# Antibody mutations against an Actinoplanes protein

The starting design is an antibody Fv whose heavy and light chains both rest against the target, a DNA polymerase ligase N-terminal domain-containing protein from Actinoplanes. All structures and binding outcomes here are computer predictions, not measurements.

Starting design: VH: QVQLVQSGAEVKKPGSSVKVSCKASGYTFSKYSMHWVRQAPGQGLEWIGYIKLKDGEIEYNQKFKDKATITADESTNTAYMELSSLRSEDTAVYYCARLLLALDYWGQGTLVTVSS VL: DIQMTQSPSTLSASVGDRVTITCSASSSVTLLHWYQQKPGKAPKLLIYTANMLASGVPARFSGSGSGTEFTLTISSLQPDDFATYYCHQQSGSQNTFGQGTKVEVK

Target: MEPAFVLHDHRKPRPHFDLRLEEDGVLRSWAVPRGLPTDPARNRLAVAVPDHDLDHLTYTDADKSIADIGWWQEEDRNDKRIVFTLHGRDGSHRYALIHTDGVNWLLHRTKEQPR

Structure prediction before any mutation:
Amino acid sequence: MEPAFVLHDHRKPRPHFDLRLEEDGVLRSWAVPRGLPTDPARNRLAVAVPDHDLDHLTYTDADKSIADIGWWQEEDRNDKRIVFTLHGRDGSHRYALIHTDGVNWLLHRTKEQPR
Amino acid sequence: QVQLVQSGAEVKKPGSSVKVSCKASGYTFSKYSMHWVRQAPGQGLEWIGYIKLKDGEIEYNQKFKDKATITADESTNTAYMELSSLRSEDTAVYYCARLLLALDYWGQGTLVTVSS
Amino acid sequence: DIQMTQSPSTLSASVGDRVTITCSASSSVTLLHWYQQKPGKAPKLLIYTANMLASGVPARFSGSGSGTEFTLTISSLQPDDFATYYCHQQSGSQNTFGQGTKVEVK
């Protein structure tokens, strides 16, 4: 089975999303306050947060629901960025997470998209 | 390659117990949950329970709470399920299976036959 | 606990047929998976999260549904598709399988 991802819709402490990518037996996680970008010209903030257990892939409660779930594929990686495709419920979309400073990353939707 | 290899078939008398093993390889054992599922002859699949290897959390189907005991040994990458007070109704194939999003890898199954 | 009911229990079909299997839950489920099992073999993951194909599964398999009603479809049945199919739900820590649907090739 391919590496998993989940996008959680989380209502507390304020409405935001959590993007979680399975890698090396954990869920690498970013809070993405405005969710995944839809416009290649407008990046969104992603804040790295502590890794979560794999059980969290399917976790829900009154304040946390699954906005999207599926598998992901690494396209390219270096010290500063990860280019990847999310294969979710509504199709496949390619993004880049670009490290800027400390826990701050930018989440970018690439111009080129899988068909 | 993820692989789950189970112990061999067992023939048991009513009232006895059996311990089925499931040895994992090809992945980091301590980071995934292991589930147990049974299938009586000619019947469908029935979920028994799981152990979450990271913290040792165990959950059971209430039907099996007084029948099955799930354990694991991280030093040998092996999960175990013990069935107690065996009855003829416990005759089944018992599977271990790893959970990621779903049960993506399964052991080959262990036939436990309970007869007098 | 959530009860899962599959329909039909058995179906007979010919190679090339479109096959549809349904799975109904007694209450809304969050995650629903499908497994294929051939006689004498362990189950094999086919579809996860209602509609995502597992690695190596042919594109003729598809899944759909949400809430309480889910469907597995084989668009053009092949000889290799003779098997029993199970749905499986996860809600919190609870897991439930449907009773299975046996697909027989005519």
């Amino acid at each position: 089975m391919e590496p998993a991802f989940v996008l959680h819709d989380h209502r507390k402490p304020r409405p935001h999303f959590d993007l979680r990518l399975e890698e090396d037996g954990v869920l690498r996680s970013w809070a993405v306050p405005r969710g995944l970008p839809t416009d290649p010209a407008r990046n969104r903030l992603a804040v790295a947060v502590p890794d979560h257990d794999l059980d969290h892939l399917t976790y829900t409660d009154a304040d946390k629901s699954i906005a999207d779930i599926g598998w992901w594929q690494e396209e390219d990686r270096n010290d500063k960025r990860i280019v990847f495709t999310l294969h979710g419920r509504d199709g496949s979309h390619r993004y880049a997470l670009i490290h800027t400073d400390g826990v701050n990353w930018l989440l970018h939707r690439t111009k080129e998209q899988p068909r | 390659q993820v692989q789950l290899v189970q112990s061999g078939a067992e023939v048991k008398k009513p009232g006895s117990s059996v311990k089925v093993s499931c040895k994992a390889s090809g992945y980091t054992f301590s980071k995934y949950s292991m589930h147990w599922v049974r299938q009586a002859p000619g019947q469908g699949l029935e979920w028994i329970g799981y152990i979450k290897l990271k913290d040792g959390e165990i959950e059971y189907n209430q039907k099996f709470k007084d029948k099955a005991t799930i354990t694991a040994d991280e030093s040998t990458n092996t999960a175990y399920m013990e069935l107690s007070s065996l009855r003829s109704e416990d005759t089944a194939v018992y599977y271990c299976a790893r959970l990621l999003l779903a049960l993506d890898y399964w052991g080959q199954g262990t036939l436990v036959t309970v007869s007098s | 606990d959530i009860q899962m009911t599959q329909s039909p229990s058995t179906l007979s079909a010919s190679v090339g047929d479109r096959v549809t299997i349904t799975c109904s839950a007694s209450s809304s489920v969050t995650l629903l998976h499908w497994y294929q099992q051939k006689p004498g073999k362990a189950p094999k993951l086919l579809i996860y999260t209602a509609n995502m194909l597992a690695s190596g599964v042919p594109a003729r398999f598809s899944g759909s549904g949400s809430g309480t009603e889910f469907t597995l479809t084989i668009s053009s049945l092949q000889p290799d598709d003779f098997a029993t199919y199970y749905c499986h739900q996860q809600s919190g820590s609870q897991n439930t399988f449907g009773q299975g649907t046996k697909v027989e090739v005519k």

Numbering is sequential along each chain, and every antibody residue is marked heavy or light. At the centre, heavy Leu100 and Leu101 of CDR-H3 cover a nonpolar patch formed by target Met1, Ala4, Leu54, Leu57 and Ile69. Heavy Tyr32 leans on target Leu54, while heavy Lys52 and Lys54 form salt bridges with target Asp55 and Asp53. Light Leu31 meets target Thr58, and light Thr49 meets target Ile69.

This design is the first reference. Each design is made from the current reference and compared with it, and its mutations carry forward only if it becomes the new reference.

1. Would dropping light threonine 30 to glutamine mean missing a better predicted binder? Yes, it is predicted to bind far better and becomes the reference. The threonine, in CDR-L1, only grazes the target. Glutamine lies against target Thr60 and Ser65 and hydrogen bonds to the backbone of target Ile66, while its own backbone bonds to target Arg89. Its longer reach probably explains the gain, which comes despite the loss of the heavy Lys52 salt bridge.

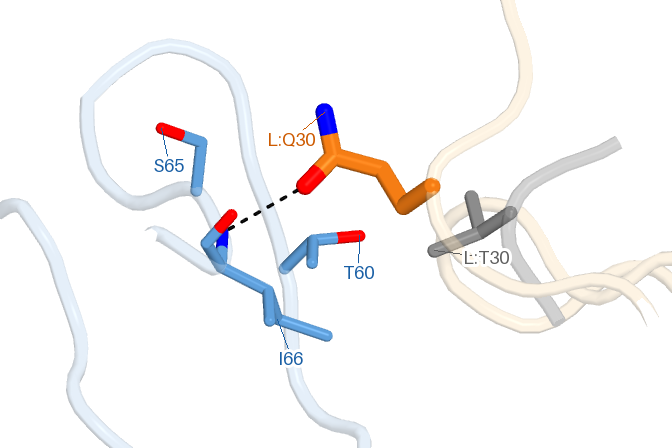
Light threonine 30 to glutamine, with the old side chain gray, the new one orange, and target Thr60, Ser65 and Ile66 blue. Throughout, dashed lines are the polar contacts of just the one model drawn; the description keeps to bonds found in a majority of the models.

2. Should I expect heavy tyrosine 32 to glycine, leucine 100 to proline and leucine 101 to tyrosine to boost binding? No, expect a large decline. Heavy Gly32 and Pro100 make no lasting contact, so both positions let go of target Leu54. Heavy Tyr101 keeps target Ala4 and Leu57 but loses Ile69. Poorer coverage of the nonpolar patch is the likely cause, though no single mutation can be blamed.

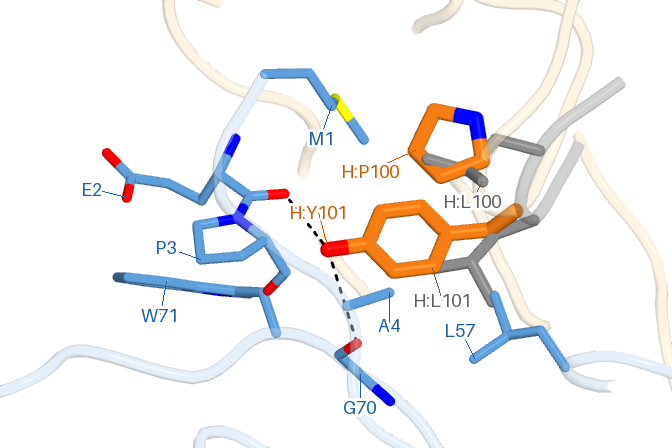
Heavy leucine 101 to tyrosine and leucine 100 to proline, with target residues including Met1, Ala4 and Leu57.

3. Does a design with light leucine 31 to aspartate, threonine 49 to isoleucine and glycine 92 to alanine lose or gain predicted affinity? It loses predicted affinity. Light Asp31 gives up the leucine's contacts with target Thr58 and Ile66, light Ile49 only brushes target Ile69, and light Ala92 lacks the glycine's backbone hydrogen bond to target Thr60. New heavy chain hydrogen bonds to target Glu22 and Asp24 apparently do not compensate.

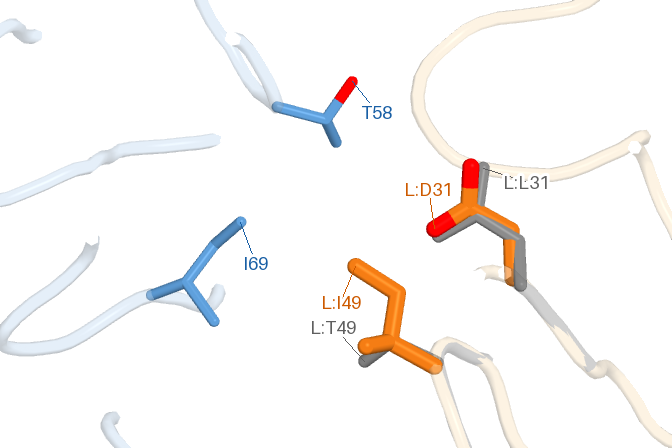
Light leucine 31 to aspartate and threonine 49 to isoleucine by target Thr58 and Ile69, with the old binder laid onto the new pose.

4. Is light tyrosine 48 to leucine bad news for modelled binding? Yes, modelled binding weakens. This framework tyrosine just skims target Gly70 and Trp71, whereas leucine settles against that tryptophan. Meanwhile heavy Asp104 loses target Met1 and light Met52 loses target Gly88, which may outweigh the new contact.

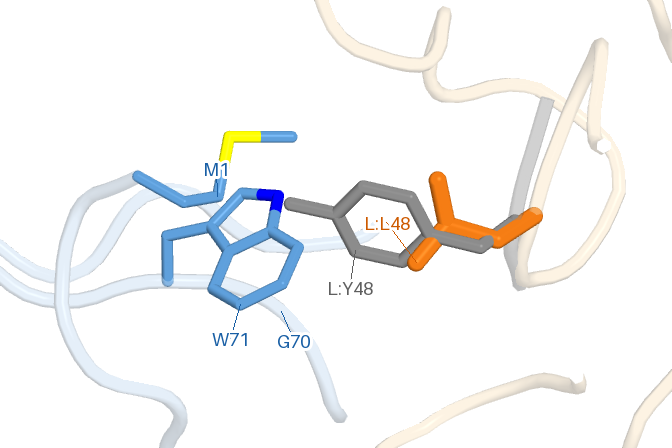
Light tyrosine 48 to leucine, with target Met1, Gly70 and Trp71.

5. Does heavy serine 33 to glycine retain, exceed or fall short of the reference's predicted binding? It roughly retains it in the prediction, and the reference stands. The CDR-H1 serine hardly reaches target Asp55 and glycine makes no lasting contact, so there seems little to lose.

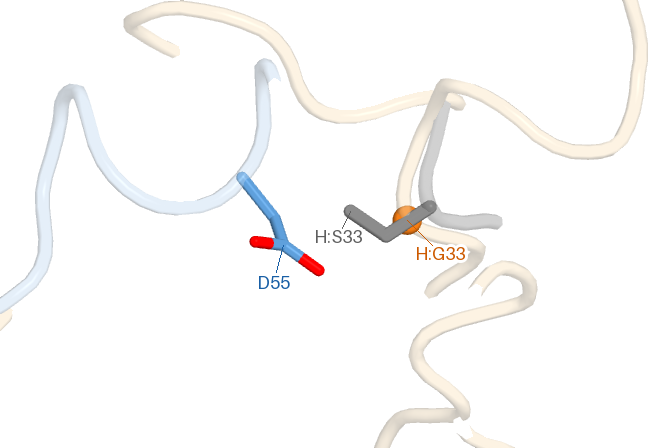
Heavy serine 33 to glycine, with target Asp55.

6. If I set aside light leucine 31 to phenylalanine, do I miss a better predicted binder? No, predicted binding declines sharply. The ring meets target Thr58 and Ile66 as leucine does, but neighbouring light Gln30 loses its contact with target Ser65 and its hydrogen bond to target Ile66. The added bulk may dislodge the glutamine.

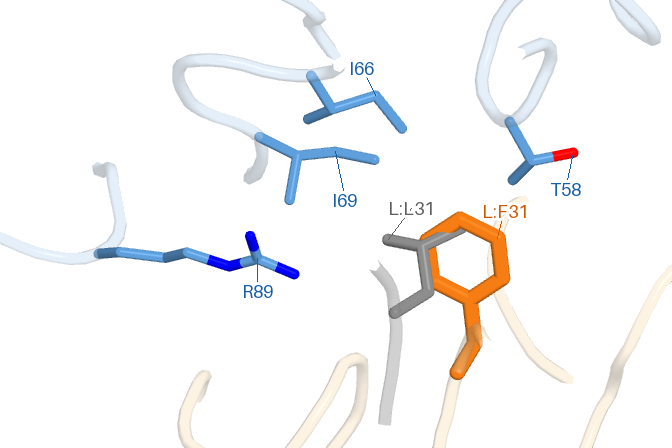
Light leucine 31 to phenylalanine, with target Thr58, Ile66, Ile69 and Arg89.

7. Should I expect a boost in binding from light tyrosine 48 to isoleucine? No, expect a decline. Like leucine, isoleucine turns a faint touch on target Trp71 into a firm one, and again heavy Asp104 and light Met52 part from target Met1 and Gly88. Closer contact here seems to cost contact elsewhere.

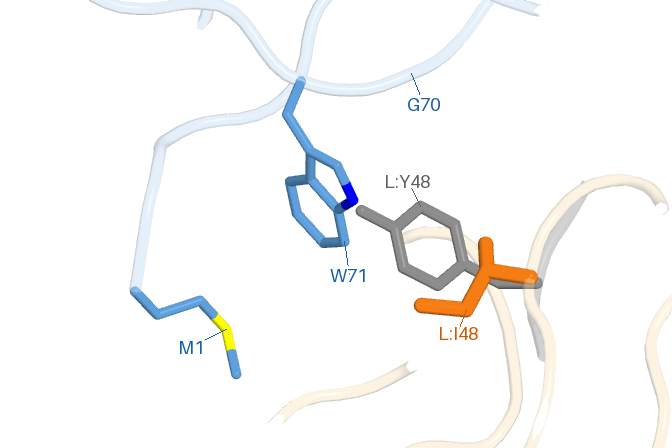
Light tyrosine 48 to isoleucine, with target Met1, Gly70 and Trp71.

8. Is computed affinity lost or gained with heavy tyrosine 32 to arginine, light glutamine 30 to glutamate and light serine 91 to isoleucine? Computed affinity falls steeply. Heavy Arg32 keeps target Leu54 and adds a salt bridge to target Glu22, but light Glu30 holds only the backbone bond to target Arg89, and light Ile91 loses a faint touch on target Thr60. Glutamate lacks glutamine's hydrogen bond donor, which may contribute, though the three effects cannot be separated.

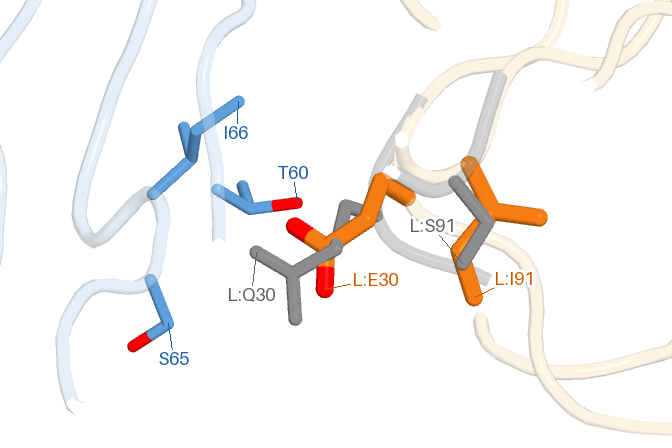
Light glutamine 30 to glutamate and serine 91 to isoleucine, with target Thr60, Ser65 and Ile66.

9. Does heavy leucine 99 to asparagine spell trouble for predicted binding? Yes, the prediction is far worse. The leucine scarcely reaches target Thr58, yet with asparagine the antibody cannot be placed reliably on the target. Direct contacts do not explain this, but the leucine may support the shape of CDR-H3.

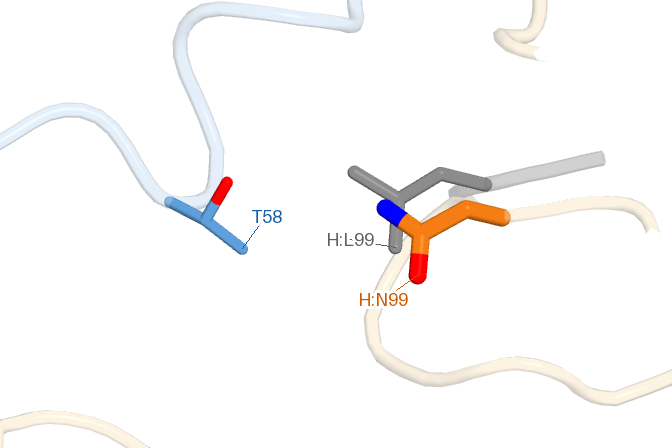
Heavy leucine 99 to asparagine, with target Thr58.

10. With heavy tyrosine 32 to serine, lysine 52 to alanine and lysine 54 to arginine, does modelled binding match, exceed or fall short of the reference? Modelled binding falls far short. The original residues rest on target Leu54, Asp55 and Asp53, respectively. The new complex is too uncertain for its contacts to be read, so the loss cannot be traced to one mutation.

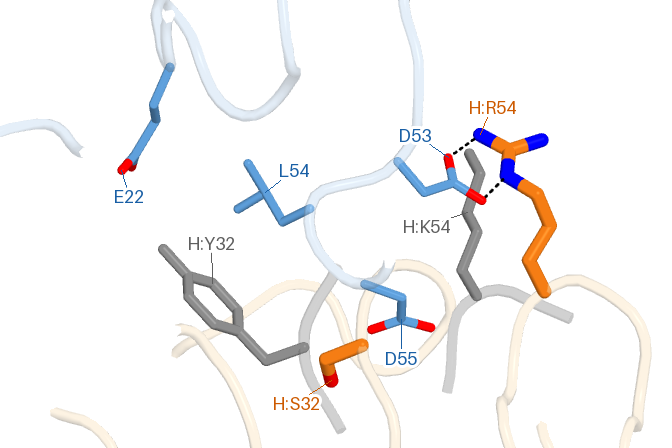
Heavy lysine 54 to arginine and tyrosine 32 to serine, with target Glu22, Asp53, Leu54 and Asp55.

11. Would leaving out heavy leucine 101 to phenylalanine cost me a better predicted binder? No, it is predicted to bind far worse. Phenylalanine keeps target Ala4, Leu57 and Ile69 and adds Gly70, but heavy Leu100 loses target Leu54 and heavy Asp104 loses target Met1. A rigid ring may fit only by shifting the rest of the loop.

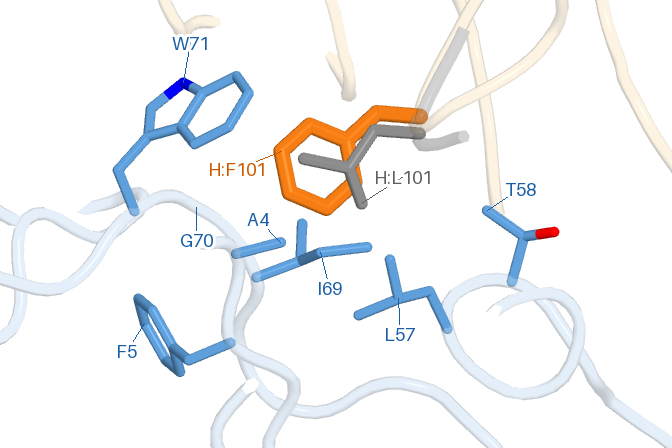
Heavy leucine 101 to phenylalanine, with target residues including Ala4, Leu57, Ile69 and Gly70.

12. Can I expect heavy leucine 100 to histidine to boost binding? Yes, a large boost is predicted, and this design becomes the reference. Leucine lies on target Leu54 and Leu57, whereas histidine sits against target Met1 and Glu22 and hydrogen bonds to the glutamate. A polar ring plausibly suits this acidic edge of the patch. Heavy Ser33 also gains a hydrogen bond to target Asp55, and heavy Leu101 reaches target Gly70.

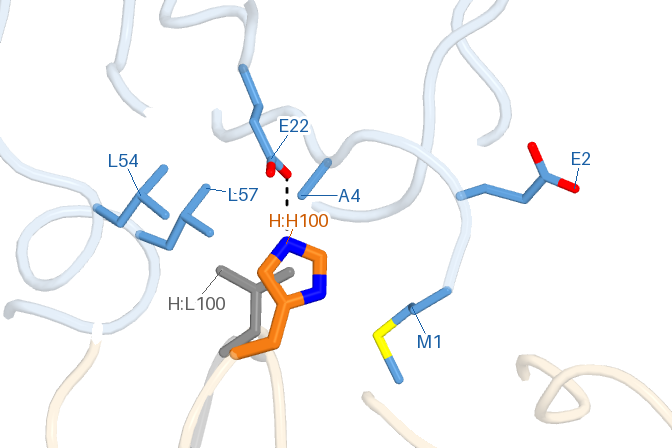
Heavy leucine 100 to histidine, with target residues including Met1, Glu22, Leu54 and Leu57.

13. Could you tell me whether light tyrosine 48 to tryptophan loses or gains predicted affinity? It is predicted to lose affinity. Tyrosine grazes target Met1 and Trp71, while tryptophan presses on both and on target Gly70, which heavy Leu101 then loses. Once more, firmer contact from this position appears to unsettle a neighbour.

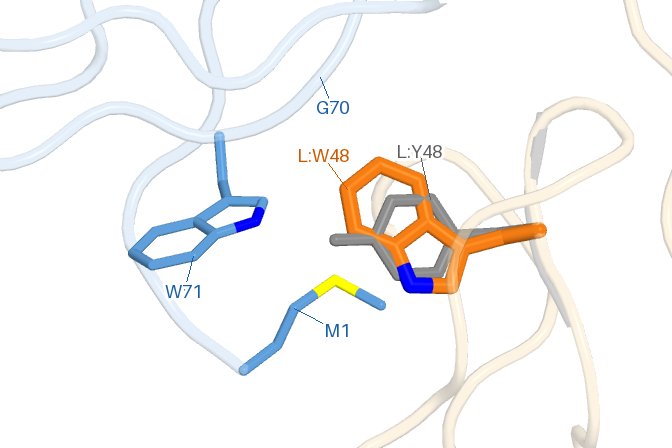
Light tyrosine 48 to tryptophan, with target Met1, Gly70 and Trp71.

14. Is heavy tyrosine 32 to valine bad news for computed binding? Yes, computed binding weakens. Tyrosine rests on target Leu54, but valine only skims it and target Asp55. Heavy Leu101 and light Leu31 also lose target Gly70 and Ile69, respectively. Valine is probably too short to stand in for the ring.

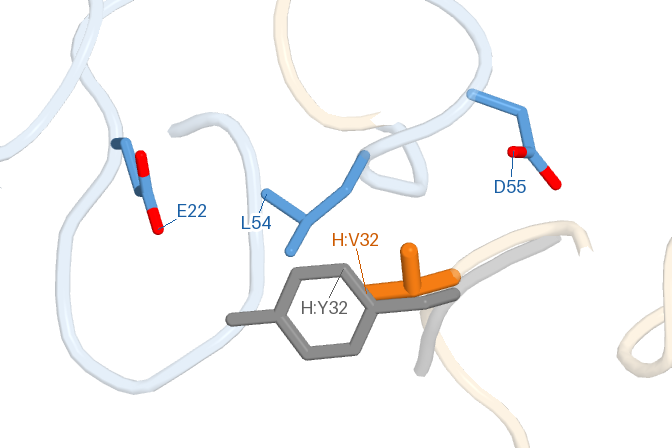
Heavy tyrosine 32 to valine, with target Glu22, Leu54 and Asp55.

15. Does heavy lysine 52 to glutamine retain, exceed or fall short of the reference's modelled binding? Modelled binding is about the same, so the lysine stays. Either residue at this CDR-H2 position lies against target Asp55. The reference has no salt bridge there, which may be why the charge is dispensable.

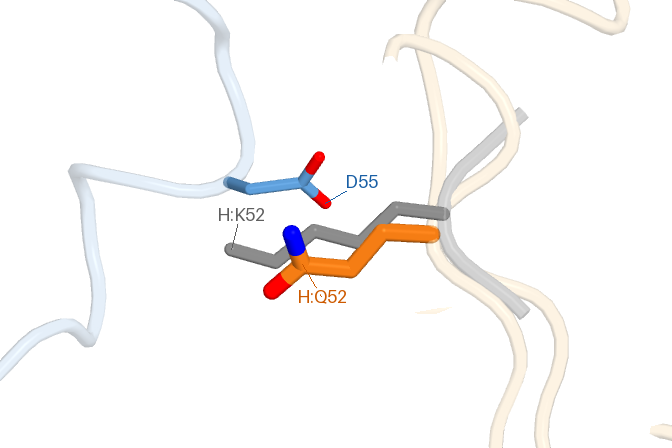
Heavy lysine 52 to glutamine, with target Asp55.

16. Would I miss a better predicted binder by dropping the design with heavy tyrosine 32 to tryptophan, heavy leucine 101 to lysine and light threonine 49 to asparagine? No, predicted binding is about the same, and the reference stands. Heavy Trp32 keeps target Leu54 and adds Glu22. Heavy Lys101 loses target Leu57 but holds Ala4, Ile69 and Gly70. Light Asn49 adds hydrogen bonds to target Asp68 and the Ile69 backbone, while those from heavy Ser33 to target Asp55 and light Gln30 to target Arg89 disappear. Gains and losses may cancel.

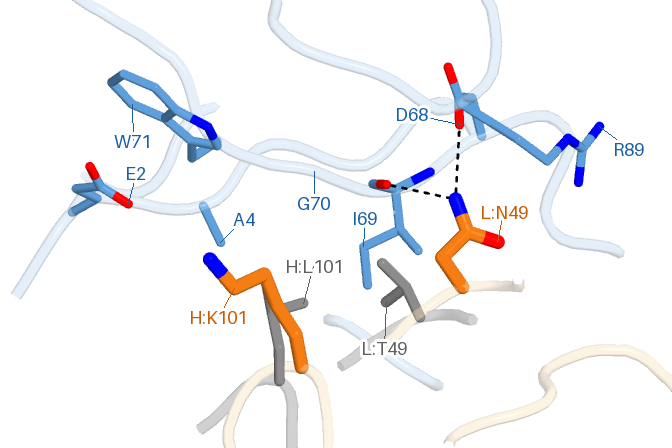
Heavy leucine 101 to lysine and light threonine 49 to asparagine, with target residues including Ala4, Asp68, Ile69 and Gly70.

17. Should I expect stronger binding from heavy lysine 31 to leucine, light methionine 52 to leucine and light glycine 92 to glutamine? Yes, a boost is predicted, and this design becomes the reference. Heavy Leu31 touches target Gly25 more faintly than the lysine does, and light Leu52 keeps target Gly88. In CDR-L3, light Gln92 trades a backbone hydrogen bond to target Thr60 for contact with target Tyr59, and light Gln90 gains a hydrogen bond to target Thr58. These contacts may help, but no mutation can be credited alone.

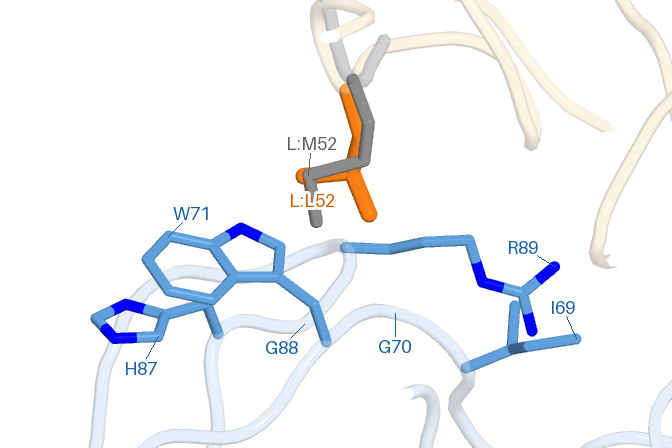
Light methionine 52 to leucine, with target residues including His87, Gly88 and Arg89.

18. Does heavy leucine 101 to methionine lose or gain predicted affinity? Neither, as the prediction is about level, and the leucine stays. Methionine keeps target Ala4, Ile69 and Gly70 but loses Leu57, while light Gln92 gains a hydrogen bond to target Thr60. A flexible chain seems easier to accommodate here than a ring.

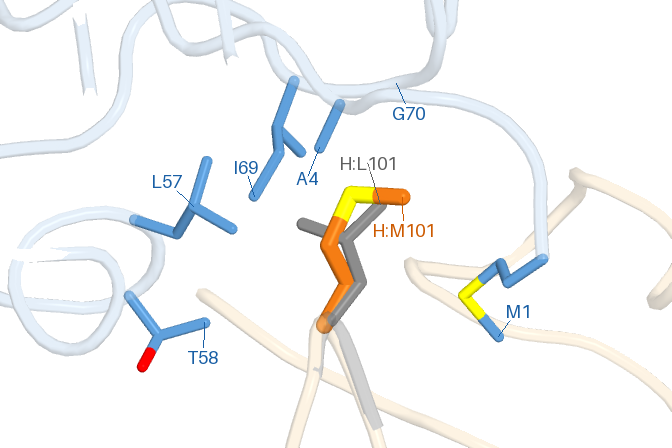
Heavy leucine 101 to methionine, with target residues including Ala4, Leu57, Ile69 and Gly70.

The best overall is design 17, predicted to bind far better than the start, with a confidently modelled interface. It carries heavy Leu31 and His100 and light Gln30, Leu52 and Gln92.

Final design: VH: QVQLVQSGAEVKKPGSSVKVSCKASGYTFSLYSMHWVRQAPGQGLEWIGYIKLKDGEIEYNQKFKDKATITADESTNTAYMELSSLRSEDTAVYYCARLHLALDYWGQGTLVTVSS VL: DIQMTQSPSTLSASVGDRVTITCSASSSVQLLHWYQQKPGKAPKLLIYTANLLASGVPARFSGSGSGTEFTLTISSLQPDDFATYYCHQQSQSQNTFGQGTKVEVK

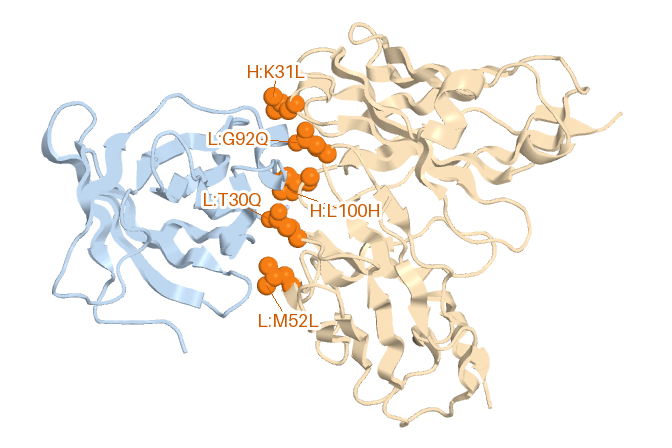
The whole final complex, with the target pale blue, the binder pale orange and the side chains that differ from the start as orange spheres.

What does this target want from a binder? Most clearly, the predictions favor side chains that both fit against it and reach a hydrogen bond partner: glutamine at light 30 for the backbone of target Ile66, and histidine at heavy 100 for target Glu22. They also favor leucine or methionine at heavy 101 over target Ala4 and Ile69, a large aromatic residue at heavy 32 against target Leu54, and leucine at light 31 against target Thr58 and Ile66. Heavy 52 does not appear to need its charge.

The predictions argue against phenylalanine at heavy 101 or light 31, and against a small residue at heavy 32. They also favor keeping heavy Leu99 and light Tyr48, where every replacement tried lowers predicted binding even though neither residue makes much contact with the target.